# A nanobody against a phage head-tail adapter protein

The target is a phage head-tail adapter protein from Sphingobium, and the sequence used here may be a single domain of it. The site combines a helical patch of mostly small, nonpolar side chains with neighbouring strands and loops that carry aspartates.

Target sequence: MGMPVADLAAIHAAFADPVVYTGAGLTAAPLTAICSDVPADAFLGAGATARHISFEFRASDLPSAPGKGDIIVHDGVNWSVIDIVRRRDIAAWSLSVEKAL

Starting nanobody (VHH): EVQLVESGGGLVQAGESLRLSCAASGSTFGIDVMGWYRQPPGKQREGVAAILSDGTPVYAESVKGRFAISKANAKNTVYLQMNSLRPEDTAVYYCKVRKPTRSYWGQGTQVTVSS

Modelled complex:
């Protein structure tokens, strides 16, 4: 589904949080991303995947494709990208993460 | 630091209305977006409604036409009027405010809609 660009921008402005991004040609760049927090799936087992955290970035905010190992700082917590999905229907990247050490 | 106090949750029957309130206190200068998220049972937290710095409301598609967001004039208070409630609206509702450098969350208030 292709939503109008103005609607996508308003939705992002309303729901996205400030983050700091490193990767895709950026170094510690201030961006915004919509954070999702998903409970662990019973199929995947308890504990090891208790929370599934992802960040949705507008594709226009990244100069090139994100990569595994890119760093997202959100609310003082460092996250490392572990999976990447391109969402062309909403002109975005959905990045699954784990805590970085 | 910003502290958020939510109120107005409860148990209602389908078709009824509730009004949620969230008062912000502390370092409230510079808040540019105020809004509401919800976490339904067993599901991820999702955006419900927000009011931008210019007063423009934004709604999730599932609540358009039923929910109305507003804020008080002197405001550090955002409201969510929830009409025509459905069992699917059952969730913990969280207030969130945004400053350019970070966001702040409330503790959440339970809304339960029985059929």
């Amino acid at each position: 589904m292709g939503m109008p660009v103005a609607d996508l921008a308003a939705i992002h402005a309303a729901f996205a949080d400030p983050v700091v991004y490193t990767g895709a040609g950026l170094t510690a760049a201030p961006l915004t991303a919509i954070c999702s927090d998903v409970p662990a799936d019973a199929f995947l087992g308890a504990g090891a995947t208790a929370r599934h955290i992802s960040f949705e970035f507008r594709a226009s905010d990244l100069p090139s494709a994100p990569g595994k190992g890119d760093i997202i700082v959100h609310d003082g917590v460092n996250w490392s990208v572990i999976d990447i999905v391109r969402r062309r229907d909403i002109a975005a990247w959905s990045l699954s993460v784990e805590k970085a050490l | 630091e910003v502290q958020l106090v939510e109120s107005g949750g409860g148990l209602v029957q389908a078709g009824e209305s509730l009004r949620l309130s969230c008062a912000a206190s502390g370092s409230t200068f510079g808040i540019d977006v105020m809004g509401w998220y919800r976490q339904p049972p067993g599901k991820q937290r999702e955006g419900v409604a927000a009011i931008l710095s210019d007063g423009t409301p934004v709604y999730a598609e599932s609540v358009k036409g039923r929910f109305a967001i507003s804020k008080a004039n002197a405001k550090n208070t955002v409201y969510l009027q929830m009409n025509s409630l459905r069992p699917e609206d059952t969730a913990v509702y969280y207030c969130k405010v945004r400053k350019p450098t970070r966001s702040y969350w409330g503790q959440g208030t339970q809304v339960t809609v029985s059929s």

All structures and binding effects described here are predicted by computation, and none has been measured. Residues are numbered sequentially along each chain, not by an antibody scheme.

In the starting model, binder Val33 of CDR1 and Ala50, Leu52 and Val58 of CDR2 gather around target Ala14 on the helix. From the binder's framework, Tyr37 rests against target Phe15 and hydrogen-bonds to its backbone, while Gln44 meets target Val38. CDR3 supplies further polar contacts: binder Lys96 and Ser103 engage target Asp17, Arg98 reaches the target backbone, and Arg102 pairs with target Asp75. Each design makes one replacement in the running best, which begins as this nanobody.

## The CDR3 loop

The Pro100Gly design is predicted to bind more weakly than the starting nanobody. Binder Pro100 only grazes target Pro18, yet with glycine there the complex cannot be placed reliably. Proline restricts the backbone and glycine frees it, so the loss may come from a looser CDR3. The starting nanobody remains the running best.

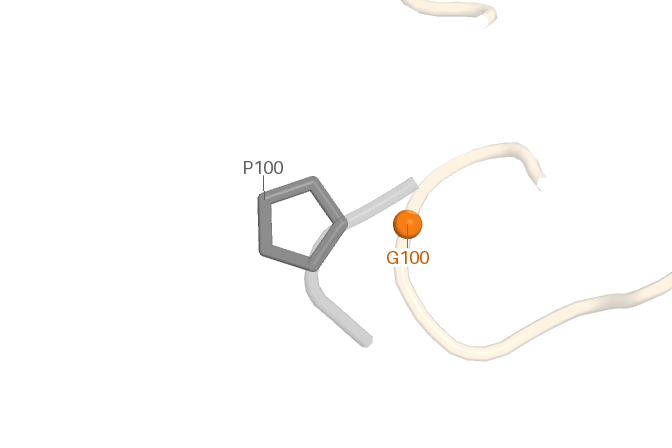
Pro100Gly, with the old side chain in gray and the new in orange; target residues are blue in close-ups, though none is near enough to appear here. Only one of the repeated predictions is pictured each time, with dashes for its possible hydrogen bonds; the discussion ignores those that don't recur across predictions.

With Arg98Val, the nanobody is predicted to bind more tightly, and this design becomes the running best. Binder Arg98 hydrogen-bonds to the backbone of target Ala13 and Ala16 and lies against Pro18, whereas valine only brushes target Ala16, Asp17 and Pro18. The pose shifts, and binder Ser103 loses its hydrogen bond to target Asp17. These lost contacts do not explain a gain. One possibility is that a long, charged side chain costs more to immobilize and strip of water than its hydrogen bonds repay.

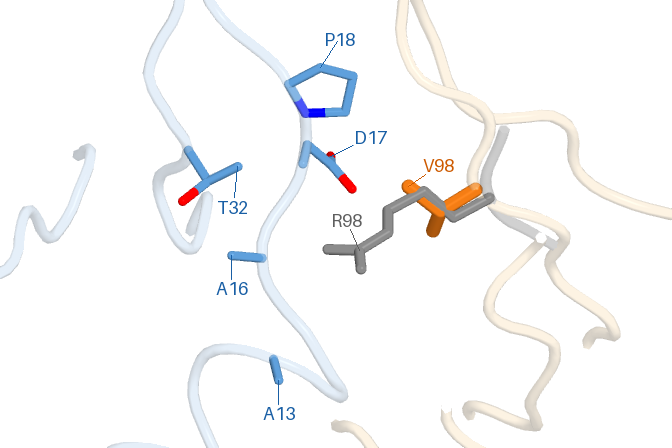
Arg98Val, with target Ala13, Ala16, Asp17, Pro18 and Thr32.

Adding Lys99Leu gives a design predicted to bind more tightly again. Both side chains make only glancing contact with target Pro18. The difference appears farther along the loop, where binder Ser103 gains hydrogen bonds to target Asp75, including one through the backbone. Leucine may therefore act indirectly, by changing how CDR3 settles. The running best now carries Arg98Val + Lys99Leu.

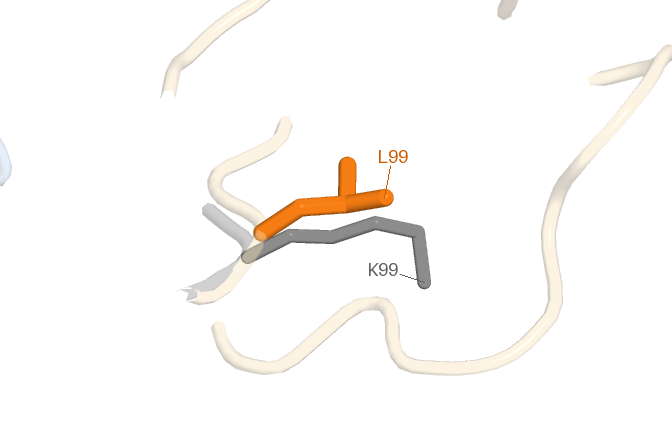
Lys99Leu, with no target residue close enough to be drawn.

Ser103Tyr is predicted to bind more weakly than the running best and is dropped. The binder's serine hydrogen-bonds to target Asp75; tyrosine instead lies against target Asp17, His74 and Asp75 and hydrogen-bonds to His74. Binder Val98, which in the running best sits against target Pro18, loses that packing. The large ring seems to win its new contacts at the expense of a better arrangement of the loop.

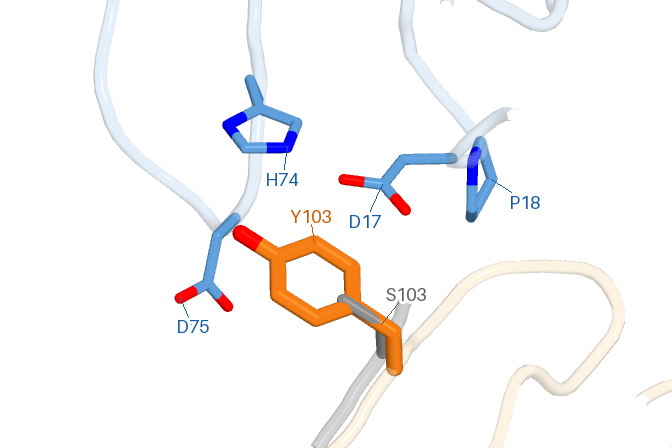
Ser103Tyr, with target Asp17, Pro18, His74 and Asp75.

## The rim of the interface

Tyr59Asp, in CDR2, leaves predicted binding about the same. The binder's tyrosine only skims target Ile11, and so does the aspartate. That an aromatic ring can give way to a small acid with so little effect suggests this side chain contributes little to the interface. The running best keeps Tyr59.

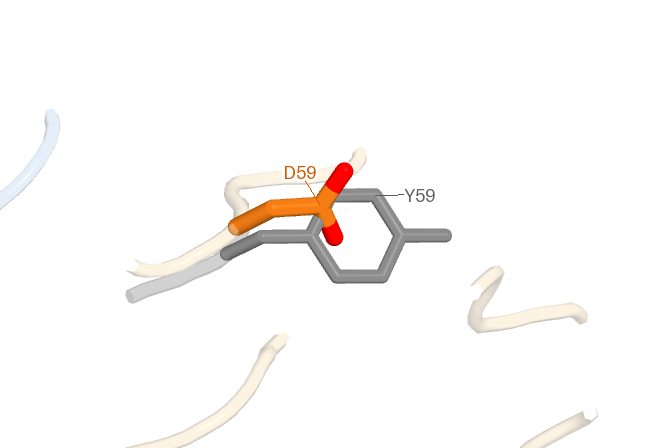
Tyr59Asp, with no target residue within drawing distance.

The Thr101Asp design is predicted to bind about as tightly as the running best. At the tip of CDR3, either residue makes only faint contact with target Pro18. The added negative charge brings no evident penalty despite the site's aspartates, perhaps because it stays in solvent. The replacement is not carried forward.

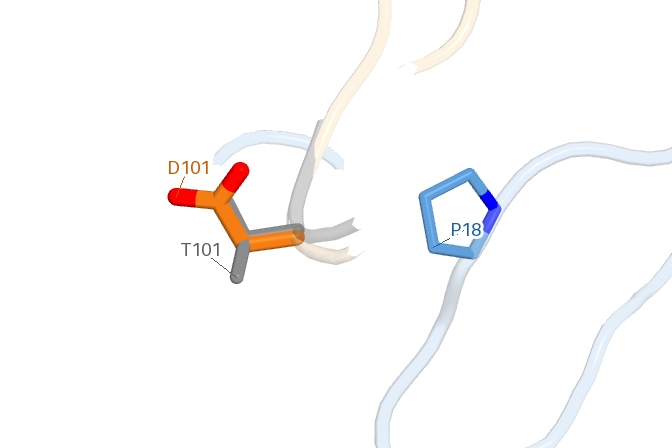
Thr101Asp beside target Pro18.

For Val98Thr, predicted binding is essentially unchanged. Binder Val98 rests on target Pro18, while threonine, similar in shape but with a hydroxyl in place of a methyl, lightly touches target Ala16, Asp17 and Pro18. Binder Ser103 also loses a hydrogen bond to target Asp75, at no clear cost. Position 98 appears to accept a compact, branched residue whether polar or not. Valine stays.

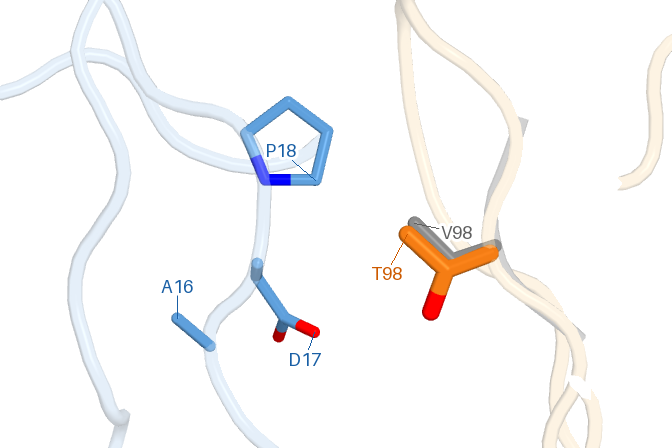
Val98Thr, with target Ala16, Asp17 and Pro18.

## The salt bridge to target Asp17

Lys96His yields a design predicted to bind far more weakly. Binder Lys96 forms a salt bridge with target Asp17, and with histidine no dependable pose emerges. Histidine is shorter and mostly uncharged at neutral pH, so it probably supplies neither the reach nor the charge for this pairing. Lysine is retained.

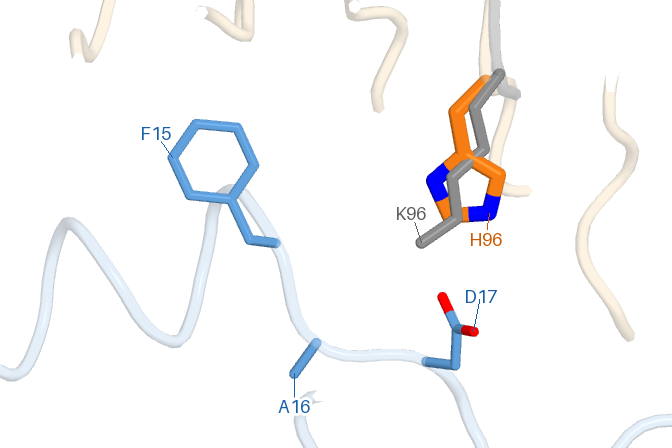
Lys96His laid onto the earlier design's pose, with target Phe15, Ala16 and Asp17.

With Lys96Arg, the nanobody is predicted to bind more weakly than the running best. Arginine keeps the salt bridge to target Asp17, adds hydrogen bonds to the backbone of target Ala14, Phe15 and Ala16, and leans on Phe15. Meanwhile, binder Ser103 gives up its hydrogen bonds to target Asp75 and turns to Asp17. Keeping the charge may be why arginine fares better than histidine, but its broad guanidinium group seems to rearrange its neighbours unfavorably. Lys96 stays in place.

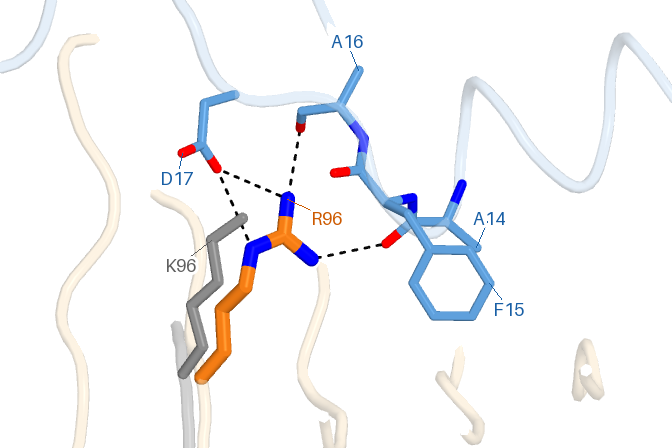
Lys96Arg, with target Ala14, Phe15, Ala16 and Asp17.

## CDR2 and the target helix

Leu52Ile makes no appreciable difference to predicted binding. Like the binder's leucine, isoleucine sits against target Ala13 and Ala14. The two have the same size and nonpolar character, and the alanine methyl groups apparently accommodate either branching pattern. The running best keeps leucine.

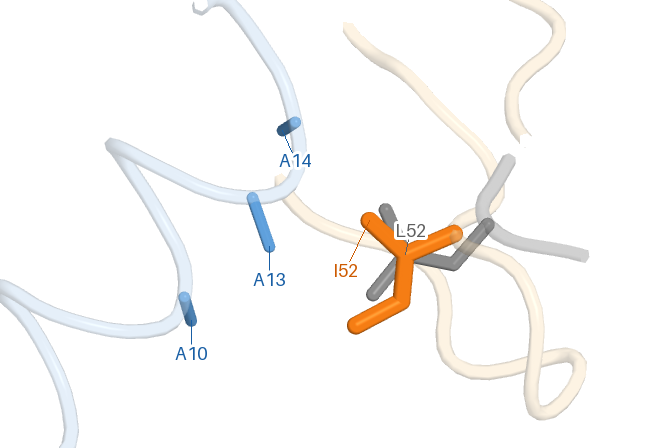
Leu52Ile, with target Ala10, Ala13 and Ala14.

The Val58Leu design is predicted to bind far more weakly and is set aside. Binder Val58 fits against target Ala10, Ile11 and Ala14, along one face of the helix. The leucine variant has no trustworthy pose, so its contacts cannot be read. Because both residues are hydrophobic, shape is the likely cause: the longer leucine may not fit where valine already sits snugly.

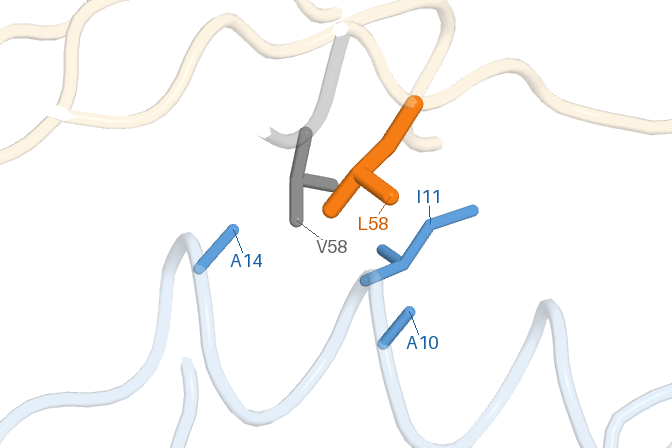
Val58Leu, with target Ala10, Ile11 and Ala14.

## Across CDR3 and CDR2

With Thr101Asn, the nanobody is predicted to bind about as tightly as before, and threonine is kept. Asparagine, like threonine, just reaches target Pro18. Taken with the aspartate result, this suggests that binder position 101 is indifferent among small polar side chains.

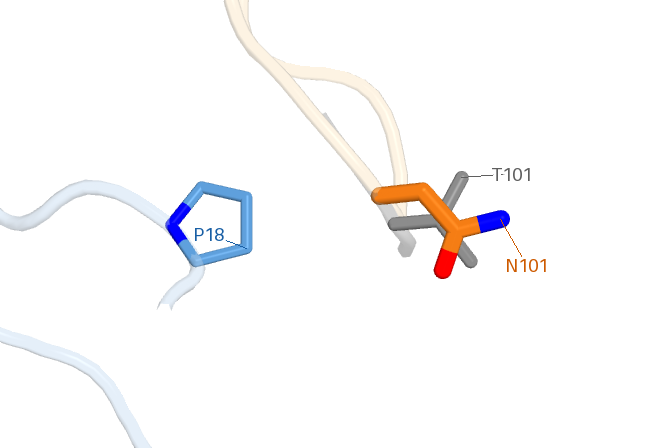
Thr101Asn beside target Pro18.

Pro100Tyr is predicted to bind far more weakly than the running best, which stays as it is. Tyrosine has the same marginal contact with target Pro18 as the binder's proline, so the contacts do not account for the drop. As with glycine, losing proline's hold on the backbone is a plausible cause, and the bulky ring may add a further penalty.

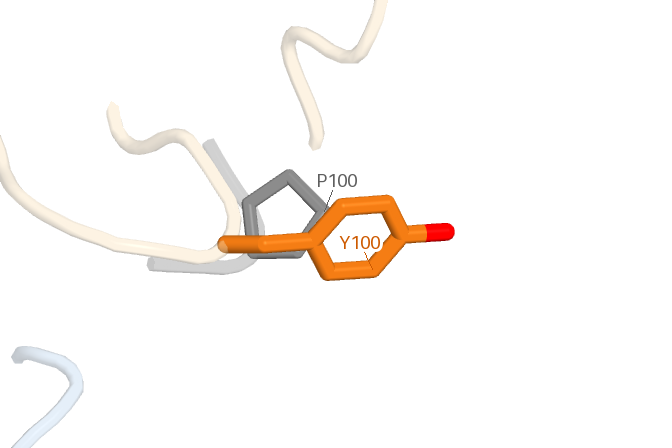
Pro100Tyr, with no target residue near enough to be shown.

Leu52Glu produces a design predicted to bind far more weakly. Binder Leu52 covers target Ala13 and Ala14, whereas glutamate finds no lasting contact and the nanobody shifts on the target. Binder Tyr37 loses its hydrogen bond to the backbone of target Phe15 and picks up target Ile34. Binder Ala50 slides from target Ala14 to Phe15, binder Gln44 leaves target Val38, and binder Glu61 ends up near the like charge of target Asp7. The alanines offer a carboxylate nothing in exchange for the water it would shed, which probably drives the rearrangement. Leucine is retained.

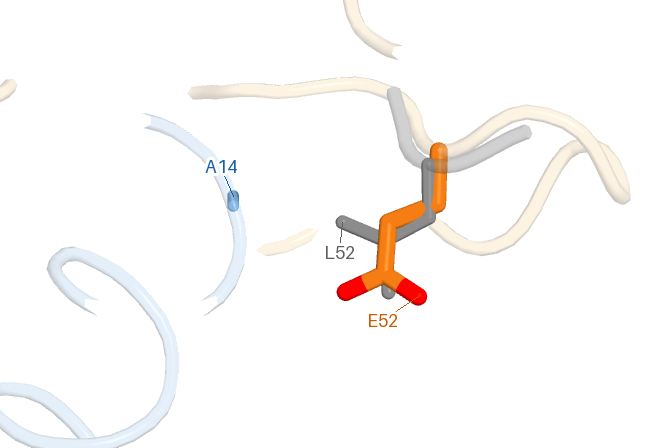
Leu52Glu, with the old binder laid onto the new pose and target Ala14 drawn.

The Pro100Val design is predicted to bind more weakly and is not kept. Valine, like proline, only grazes target Pro18, so again the contacts give no explanation. Flexible glycine, bulky tyrosine and now a nonpolar residue of about proline's size all fall short, which points to backbone geometry as what matters at binder position 100.

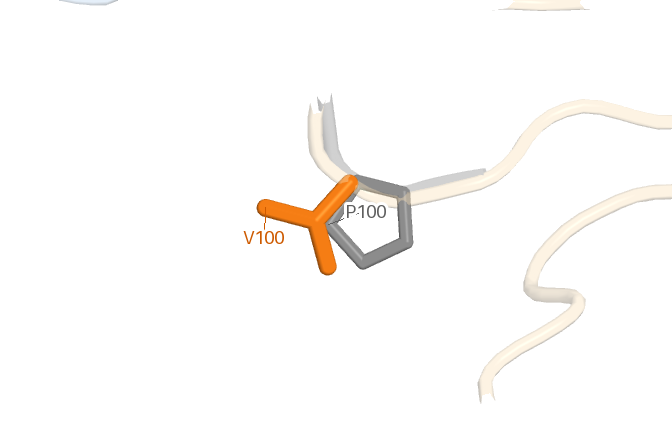
Pro100Val, with no target residue close enough to appear.

With Ser103Thr, the nanobody is predicted to bind more tightly, and the replacement joins the running best. Threonine preserves the hydrogen bonds that the binder's serine makes to target Asp75, including the backbone one, and also nestles against target Asp17. Its extra methyl group probably fills a little space while leaving the hydroxyl close to the backbone, where tyrosine carries it much farther out.

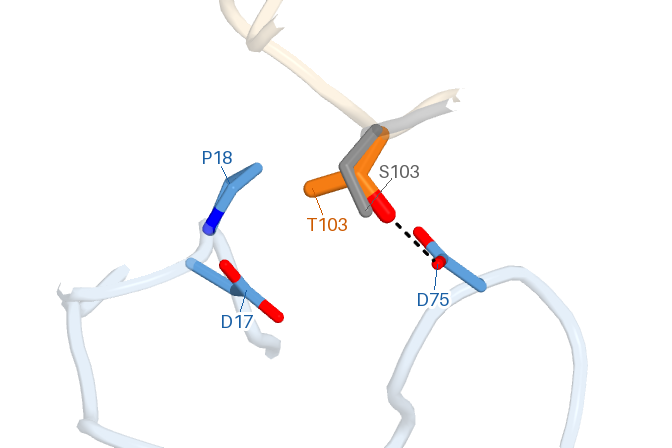
Ser103Thr, with target Asp17, Pro18 and Asp75.

## The whole interface

The best design overall is Arg98Val + Lys99Leu + Ser103Thr. It is predicted to bind far more tightly than the starting nanobody, and its interface is modelled with confidence.

Final sequence: EVQLVESGGGLVQAGESLRLSCAASGSTFGIDVMGWYRQPPGKQREGVAAILSDGTPVYAESVKGRFAISKANAKNTVYLQMNSLRPEDTAVYYCKVVLPTRTYWGQGTQVTVSS

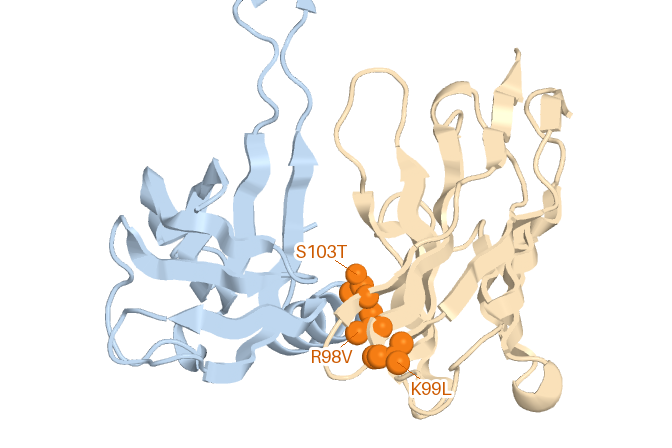
The final complex, with the target in pale blue, the binder in pale orange and the side chains of Arg98Val + Lys99Leu + Ser103Thr as orange spheres.

Against the target helix, the predictions favor a close-fitting nonpolar surface: valine at binder position 58 and leucine or isoleucine at 52. Binder Ala50 on target Ala14, Tyr37 on target Phe15 and Gln44 on target Val38 also carry the modelled interface, though no replacement tests them.

In the binder's CDR3, they favor lysine at 96 to pair with target Asp17, a compact branched residue at 98 beside target Pro18, and a small hydroxyl-bearing residue at 103, preferably threonine, to hydrogen-bond with target Asp75. Binder Leu99 and Pro100 are preferred despite scant contact, probably for the shape they give the loop, while positions 59 and 101 tolerate the polar replacements tried.

The predictions argue against an acid at binder position 52, a longer side chain at 58, histidine or arginine at 96, arginine at 98, a large ring at 103 and the loss of Pro100. At 96, 98 and 103, the largest side chain tried reaches more of the target yet is predicted to bind more weakly, so fit appears to matter more here than added contact.